# Fitting a helical minibinder to an exposed sheet of PhnB

An exposed β-sheet poses an awkward chemical problem. Its nonpolar side chains lie among polar and charged ones, and a binder must cover the former without stripping the latter of water and leaving them unpaired. The site considered here, on the PhnB protein of Bowdeniella, combined such strands with a loop bearing a proline and a tryptophan.

Target sequence: MTITAIPQLAFTTNAKEAMTYYATILGGEVSFTYLKDLDPTSAAPDLVAHAVLTSECGVTIYASDDCMTGGSDENIGSSRTDVALVSDDHGSVDHLTGVIEAIAAEGTMVCPVSVQPWGDLFGCATDKYGNTWMVNLPAS

Starting minibinder, 64 residues: SDPPYPPLRFVMDKFSEYLRRSGRSPEELERAFEAFRELLRRIFVAPDGKPNEERVDRMIAELR

Backbone model:
Amino acid sequence: MTITAIPQLAFTTNAKEAMTYYATILGGEVSFTYLKDLDPTSAAPDLVAHAVLTSECGVTIYASDDCMTGGSDENIGSSRTDVALVSDDHGSVDHLTGVIEAIAAEGTMVCPVSVQPWGDLFGCATDKYGNTWMVNLPAS
Amino acid sequence: SDPPYPPLRFVMDKFSEYLRRSGRSPEELERAFEAFRELLRRIFVAPDGKPNEERVDRMIAELR
């Protein structure tokens, strides 16, 4: 029996833009299901009901817009999701570094990727949507 | 605002675990504390863009 945990990112109306942006950074593809695909008469047809990002490096991320309120966000500030990208493959160092740098380029660099006193490679940045990304690679 | 920083919990747990290991000299521990202090200064930035030195100092003191 296998159980997998997948981050679900919550947006108000801009999940399409955000997930397209993340796919560029992570190297991957996004599939979208829109509210109009479920209800053609929807007053907010372009909201993303469900999005799936699948990266070439094996990351899977879900996202959605606030289809319950039509964009009236009851979860402002309380639904932020932080994502940790973890690898024990030291061939991933350049990729993980590039991810944090790309996120920080339009967001905020919190901690540049570097080796920490406990031996791990660690870095952290907040993206332009307010989501925080960290990367960690344990000491070999 | 000053939202909770999940990276803070992660690095605090990692550094606490490191501090519990044996075999570190006092000099190695001091260097590790200095490096960790710099990490915390990057995490805790006040609205004016400067590190929150008081909060960083308190967190370091609690680890000692």
């Amino acid at each position: 029996m296998t159980i997998t945990a997948i981050p679900q990112l919550a947006f108000t109306t801009n999940a399409k833009e955000a997930m397209t942006y993340y796919a560029t950074i992570l190297g991957g593809e996004v599939s979208f299901t829109y509210l109009k695909d479920l209800d053609p008469t929807s007053a907010a047809p372009d909201l993303v009901a469900h999005a799936v990002l699948t990266s070439e490096c094996g990351v899977t991320i879900y996202a959605s817009d606030d289809c319950m309120t039509g964009g009236s966000d009851e979860n402002i500030g309380s639904s932020r999701t932080d994502v940790a990208l973890v690898s024990d493959d030291h061939g991933s160092v350049d990729h993980l570094t590039g991810v944090i740098e790309a996120i920080a380029a339009e967001g905020t660099m919190v901690c540049p990727v570097s080796v920490q006193p406990w031996g791990d490679l660690f870095g952290c940045a907040t993206d332009k949507y307010g989501n925080t990304w960290m990367v960690n690679l344990p000491a070999s | 605002s000053d939202p909770p920083y999940p990276p803070l919990r992660f690095v605090m747990d990692k550094f606490s675990e490191y501090l519990r290991r044996s075999g570190r000299s006092p000099e190695e521990l001091e260097r590790a504390f200095e490096a960790f202090r710099e990490l915390l200064r990057r995490i805790f930035v006040a609205p004016d863009g400067k590190p929150n030195e008081e909060r960083v100092d308190r967190m370091i003191a609690e680890l000692r």

All structures and binding outcomes described here came from computation, and none was measured. Each step was compared with the parent sequence, the best design up to that point, and every edit was made in the binder.

## The helices around the target's tryptophan loop

The first step made the edit F15Y in helix 1, where the phenylalanine lay against target P117 and W118. With F15Y in place, predicted binding was weaker than for the parent sequence, and the edit was discarded. The variant could not be placed reliably on the target. The added hydroxyl may have been costly to bury beside these largely nonpolar rings.

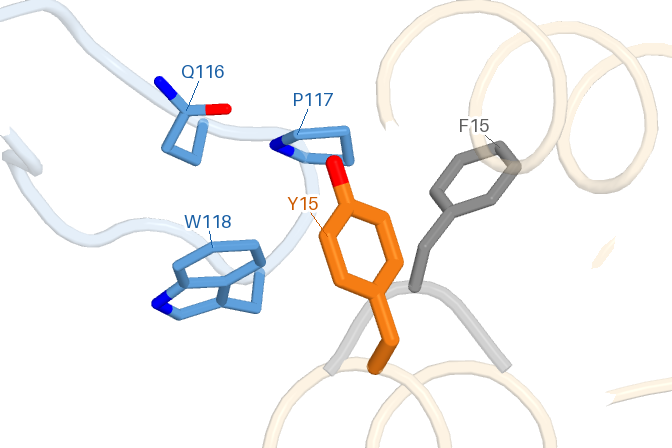
The F15Y edit beside target Q116, P117 and W118, with the old side chain gray, the new one orange and target residues blue. In every panel, a dashed line is a polar contact in that particular model; the description keeps to bonds found in a majority of the models.

The next step combined L39E and R42L in helix 2. The leucine had touched target C111, Q116 and W118, and the arginine had touched C111. The variant, modelled with the target, appeared to bind more weakly and was dropped. No dependable pose emerged. A carboxylate in a nonpolar contact was a plausible cause, although the two edits were not separated.

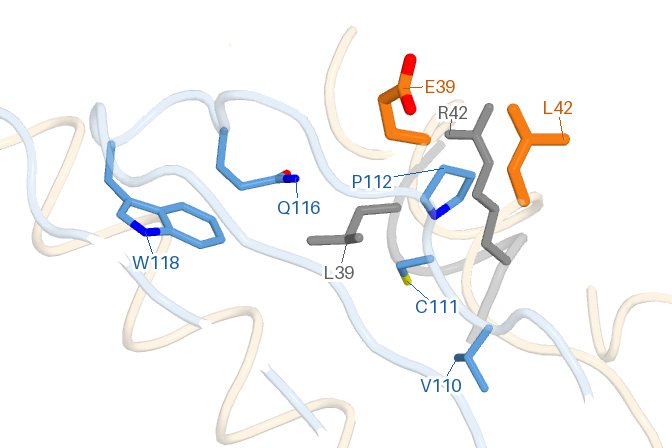
L39E and R42L, laid onto the parent's pose, near target V110, C111, Q116 and W118.

The edit L39R then changed only that leucine, at its contact with target C111, Q116 and W118. The predicted consequence was weakened binding, so leucine stayed. The binding geometry was again uncertain. Variants with either charge had now lost ground, suggesting that this position needed a nonpolar side chain.

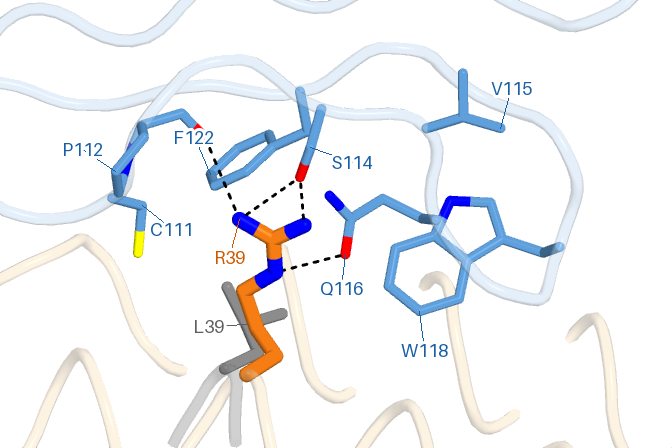
L39R among target C111, Q116, W118 and F122.

## The ends of helix 1 and the flank of helix 2

P6G and R21S were introduced together. Binder P6, early in helix 1, rested on target D82, while binder R21, in a loop, only grazed target W118. With both edits in place, computed binding was stronger, and the variant became the parent sequence.

Binder G6 made a backbone hydrogen bond to target D82, and S21 had no lasting contact. Binder F10 also reached target V86, while binder K14 lost its salt bridge to target D120. Glycine has the backbone NH that proline lacks, which could explain the gain, but neither edit was tested alone.

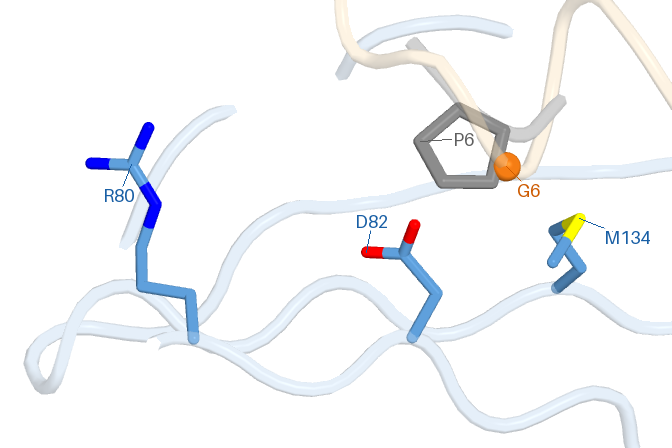
P6G near target R80, D82 and M134.

The following step paired D2N, at a loop position with no steady contact, with A35E, where a helix 2 alanine sat against target P117. The modelled variant seemed a weaker binder and was set aside. Binder N2 remained uninvolved, and E35 barely reached the target proline. In this parent, glutamate may have been a poor substitute for the close fit of a methyl group, though D2N could have contributed.

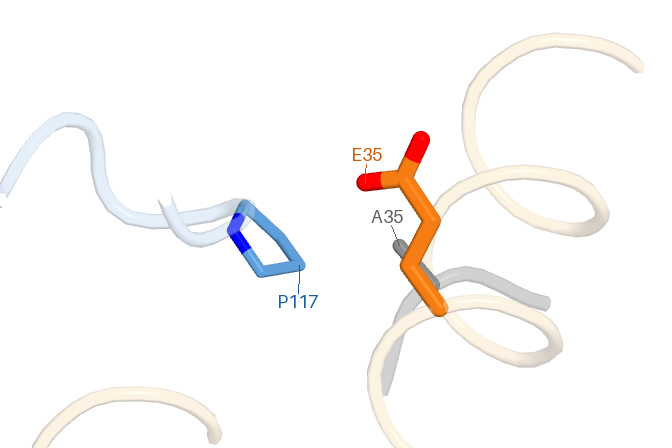
A35E beside target P117.

E38Q removed a charge from a helix 2 position that made no persistent contact with the target. The computed consequence was preserved binding, and the parent sequence was retained. The glutamine found no partner either, so the charge here probably mattered little.

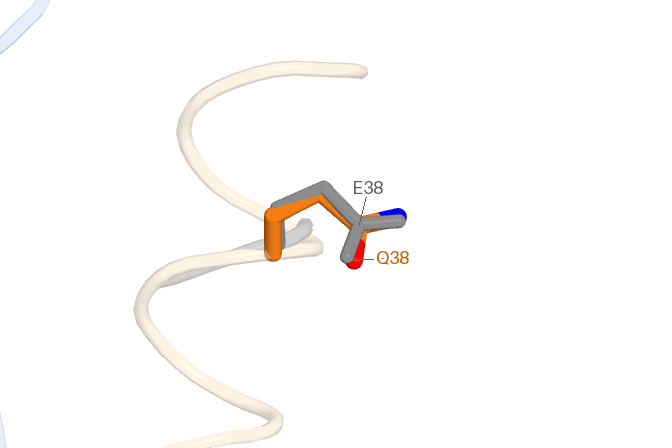
E38Q, with no target residue close enough to be drawn.

## The central contacts and the far end of helix 2

K14L replaced a helix 1 lysine that leaned on target W118. With leucine in place, predicted binding was weaker than for the parent sequence, which therefore stood. Binder L14 still touched target W118, and the salt bridge to target D120 had already gone, so the contacts did not explain the loss.

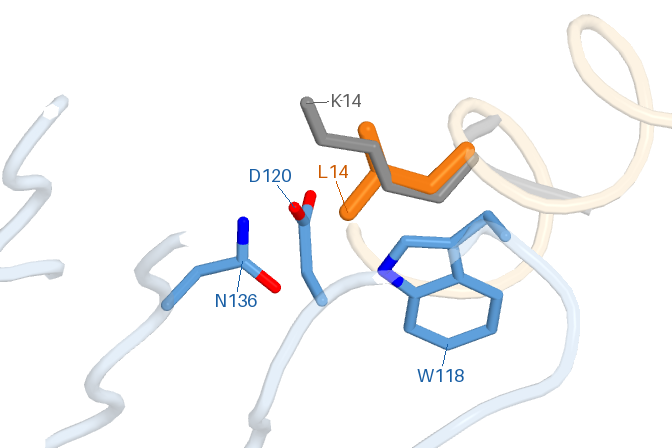
K14L near target W118, D120 and N136.

F10M and L39P next altered both helices. Binder F10 lay across target V86, F122, M134 and N136, while binder L39 met target C111, Q116, W118 and F122. When modelled, this variant appeared to bind far more weakly and was rejected. It had no trustworthy pose. Proline probably disturbed helix 2 by removing a backbone hydrogen bond, and methionine lacked the broad ring that had covered the sheet. Either change could have dominated.

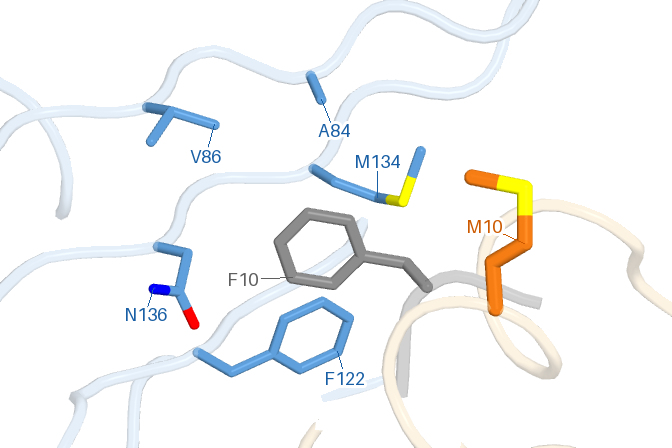
F10M, laid onto the parent's pose, over target A84, V86, F122, M134 and N136.

Another step joined K14V and A35N, whose original side chains touched target W118 and P117, respectively. The predicted consequence was greatly weakened binding, and neither edit was kept. No reliable complex was available to inspect. Valine is short and favors helices less than lysine does, while asparagine would bring a polar amide against a proline ring, so both may have contributed.

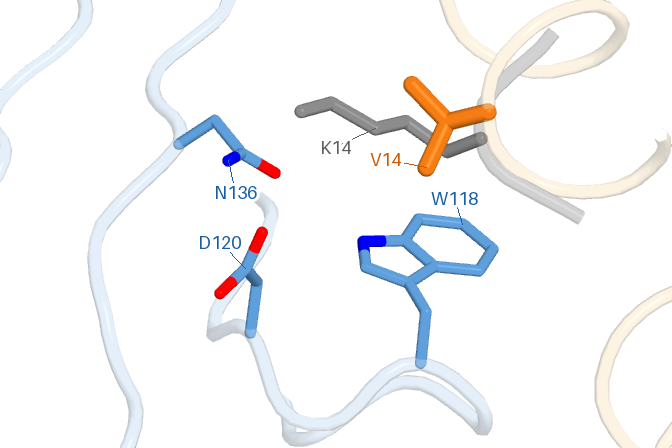
K14V near target W118, D120 and N136.

K14L was then combined with P47F. The lysine lay on target W118, whereas the proline, far along helix 2, had no steady contact. With these edits in place, predicted binding was far stronger, and both passed into the new parent sequence.

Binder L14 kept the contact with target W118. Binder F47 settled against target V110, as did its helix neighbors I43 and A46. Because K14L alone had been unfavorable in the same parent, the gain could be traced to adding P47F, at least alongside L14. Replacing proline probably let the helix lie closer to the sheet while supplying a large nonpolar ring to cover the valine.

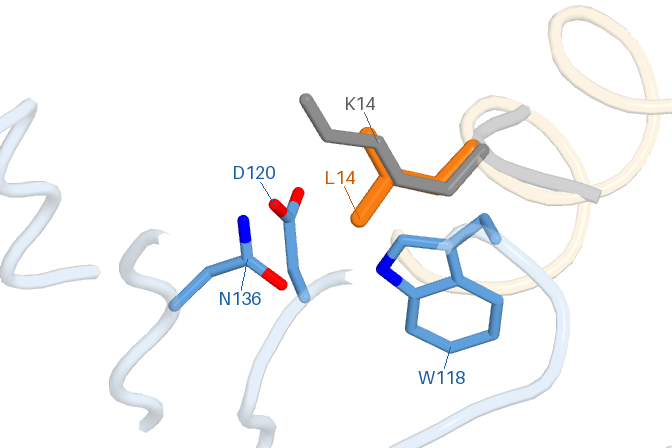
K14L with target W118, D120 and N136.

## The nonpolar face over the sheet

V11Y and Y18M both changed helix 1. The valine touched target W118 and F122, and the tyrosine touched target P117 and W118. The variant, modelled in the complex, seemed a far weaker binder and was discarded.

Binder Y11 kept the valine's partners and added packing and a hydrogen bond with target Q116. Binder M18 kept the tyrosine's partners, and binder A32 came against target P117. However, binder F36 lost target W118, and binder L39 lost target Q116 and W118. The larger residue at position 11 may have crowded helix 2 away from the tryptophan, at a cost that a new hydrogen bond could not repay, although Y18M was not ruled out.

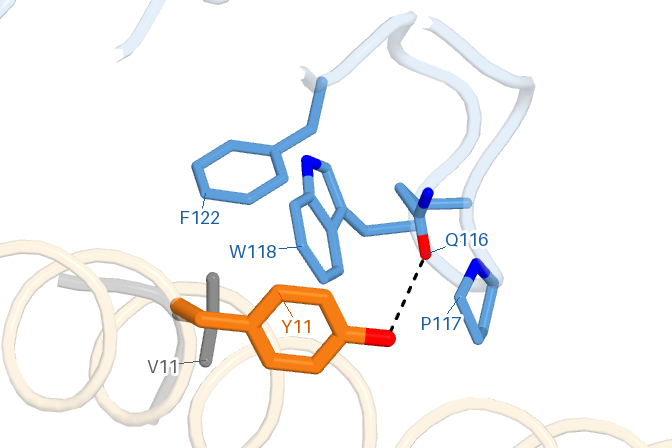
V11Y among target Q116, P117, W118 and F122.

F15Y returned in the company of I43N. Binder F15 rested on target P117 and W118, and binder I43 on target V110. The computed consequence was much weaker binding, leaving the parent sequence unchanged. The variant's placement was uncertain. Both edits put polar groups at nonpolar contacts, a likely penalty, but since F15Y had been unfavorable alone, the share due to I43N was unknown.

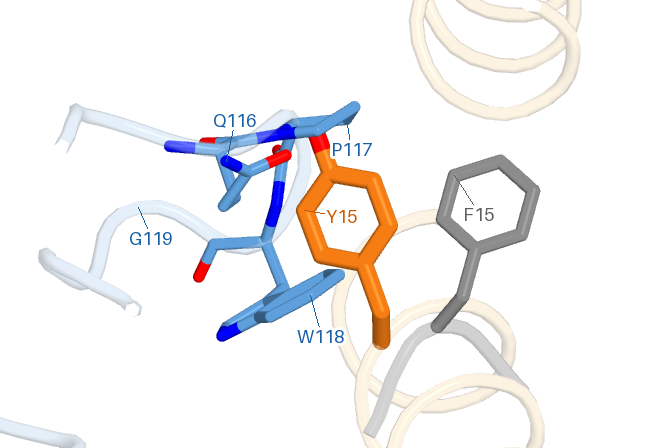
F15Y, laid onto the parent's pose, beside target Q116, P117, W118 and G119.

V11M and A32D changed the valine on target W118 and F122 and a helix 2 alanine that just brushed target P117. With this pair in place, predicted binding was far weaker, and the pair was dropped.

Both new residues kept much the same contacts as their predecessors. Binder L14 gained target N136, but binder L39 lost target F122 and binder R42 lost target P112. Extra bulk at position 11 may again have shifted helix 2, or aspartate may have been unwelcome near the target loop's carbonyl oxygens. These modest rearrangements did not fully explain so large a loss.

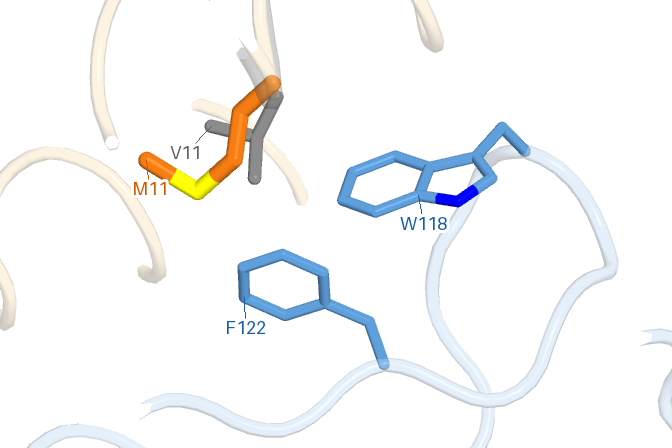
V11M against target W118 and F122.

P7S replaced a proline near the start of helix 1 that sat on target C124, T132 and M134. The modelled variant appeared to bind more weakly, so proline was retained. Serine touched only target M134. The ring had probably filled a shallow patch that a small polar side chain could not, and proline is easily accommodated in a helix's first turn.

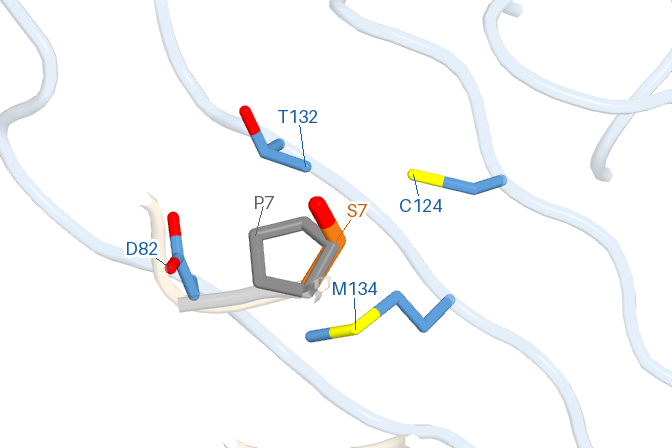
P7S over target D82, C124, T132 and M134.

## Helix 2 along the rim of the site

A32K lengthened the side chain that only skimmed target P117. The predicted consequence was strengthened binding, and the variant became the parent sequence. Binder K32 lay against target P117 and hydrogen-bonded to its backbone. Binder F36 also gained contact with that proline, while binder Y18 lost it and binder R42 lost target P112. Lysine probably suited this rim because its methylene chain could cover the ring while its amine reached a carbonyl and stayed near water.

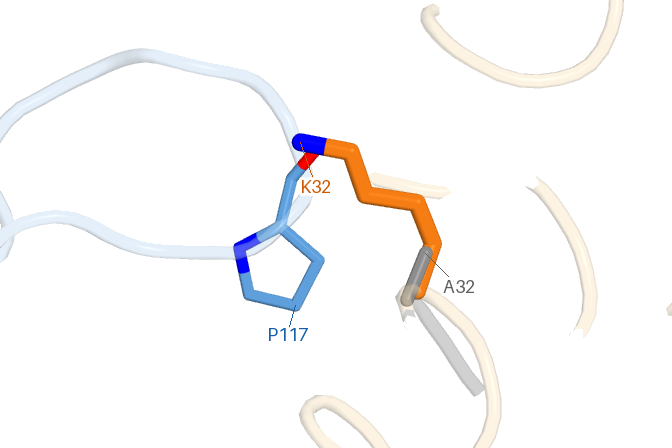
A32K beside target P117.

R42Q changed an arginine that lay along target V110 and C111. With glutamine in place, computed binding was about the same as for the parent sequence, which was kept. Binder Q42 touched only target C111, suggesting that neither the positive charge nor the longer reach was essential.

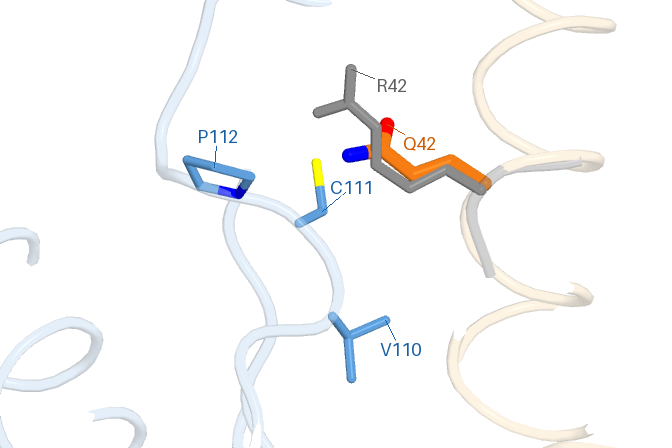
R42Q near target V110, C111 and P112.

D2N and A35E were then applied to the current parent, in which binder D2 had no stable contact and binder A35 touched target P117. The modelled variant seemed no different as a binder and was not adopted.

Binder N2 stayed free, but E35 now lay against target P117. Binder F10 gained target V86, and binder K32 lost its hydrogen bond to the target backbone, so gains and losses may have cancelled. The same pair had been unfavorable earlier, when glutamate barely met the proline. Its effect evidently depended on the surrounding sequence.

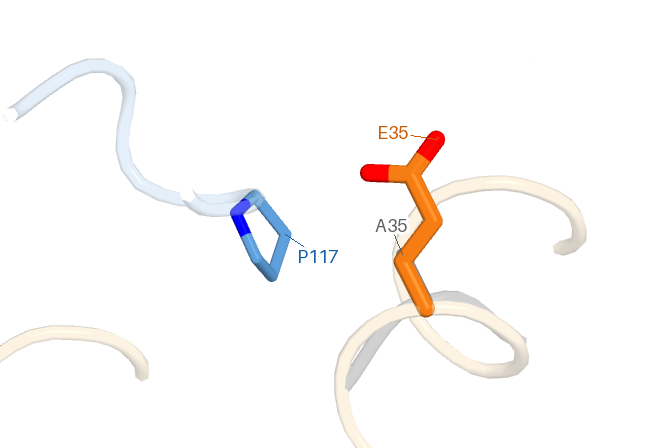
A35E next to target P117.

## The interface as a whole

The best design carried P6G, K14L, R21S, A32K and P47F. It was predicted to bind far more strongly than the starting design, with a confidently modelled interface.

Final sequence: SDPPYGPLRFVMDLFSEYLRSSGRSPEELERKFEAFRELLRRIFVAFDGKPNEERVDRMIAELR

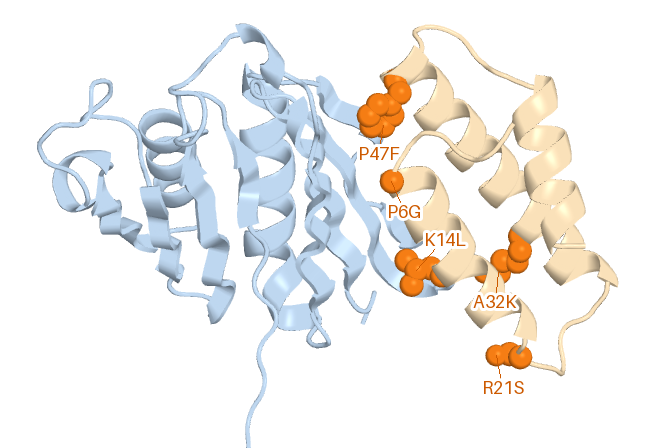
The final complex, with the target pale blue, the binder pale orange and side chains that differ from the start as orange spheres.

The predictions favored a continuous nonpolar face spanning both helices. Binder P7 covered target C124, T132 and M134, and binder F10 covered target A84, F122, M134 and N136. Binder V11, L14, F15, Y18, F36 and L39 surrounded target W118, although leucine at position 14 had brought no benefit alone. The preferred arrangement kept proline at 7, a compact side chain at 11, phenylalanine at 10 and 15, and leucine at 39.

At the edges, the predictions favored an aromatic residue at binder position 47, joining I43 and A46 over target V110, and lysine at 32 against target P117. A free backbone NH at position 6 may also have helped near target D82. Binder positions 38 and 42 tolerated glutamine, while alanine was the most dependable choice at 35. The predictions argued against a hydroxyl on the ring at 15, serine at 7 and charge at 39. Less certainly, because these edits came only in pairs, they also disfavored extra bulk at 11, an acid at 32, proline at 39 and a polar residue at 43.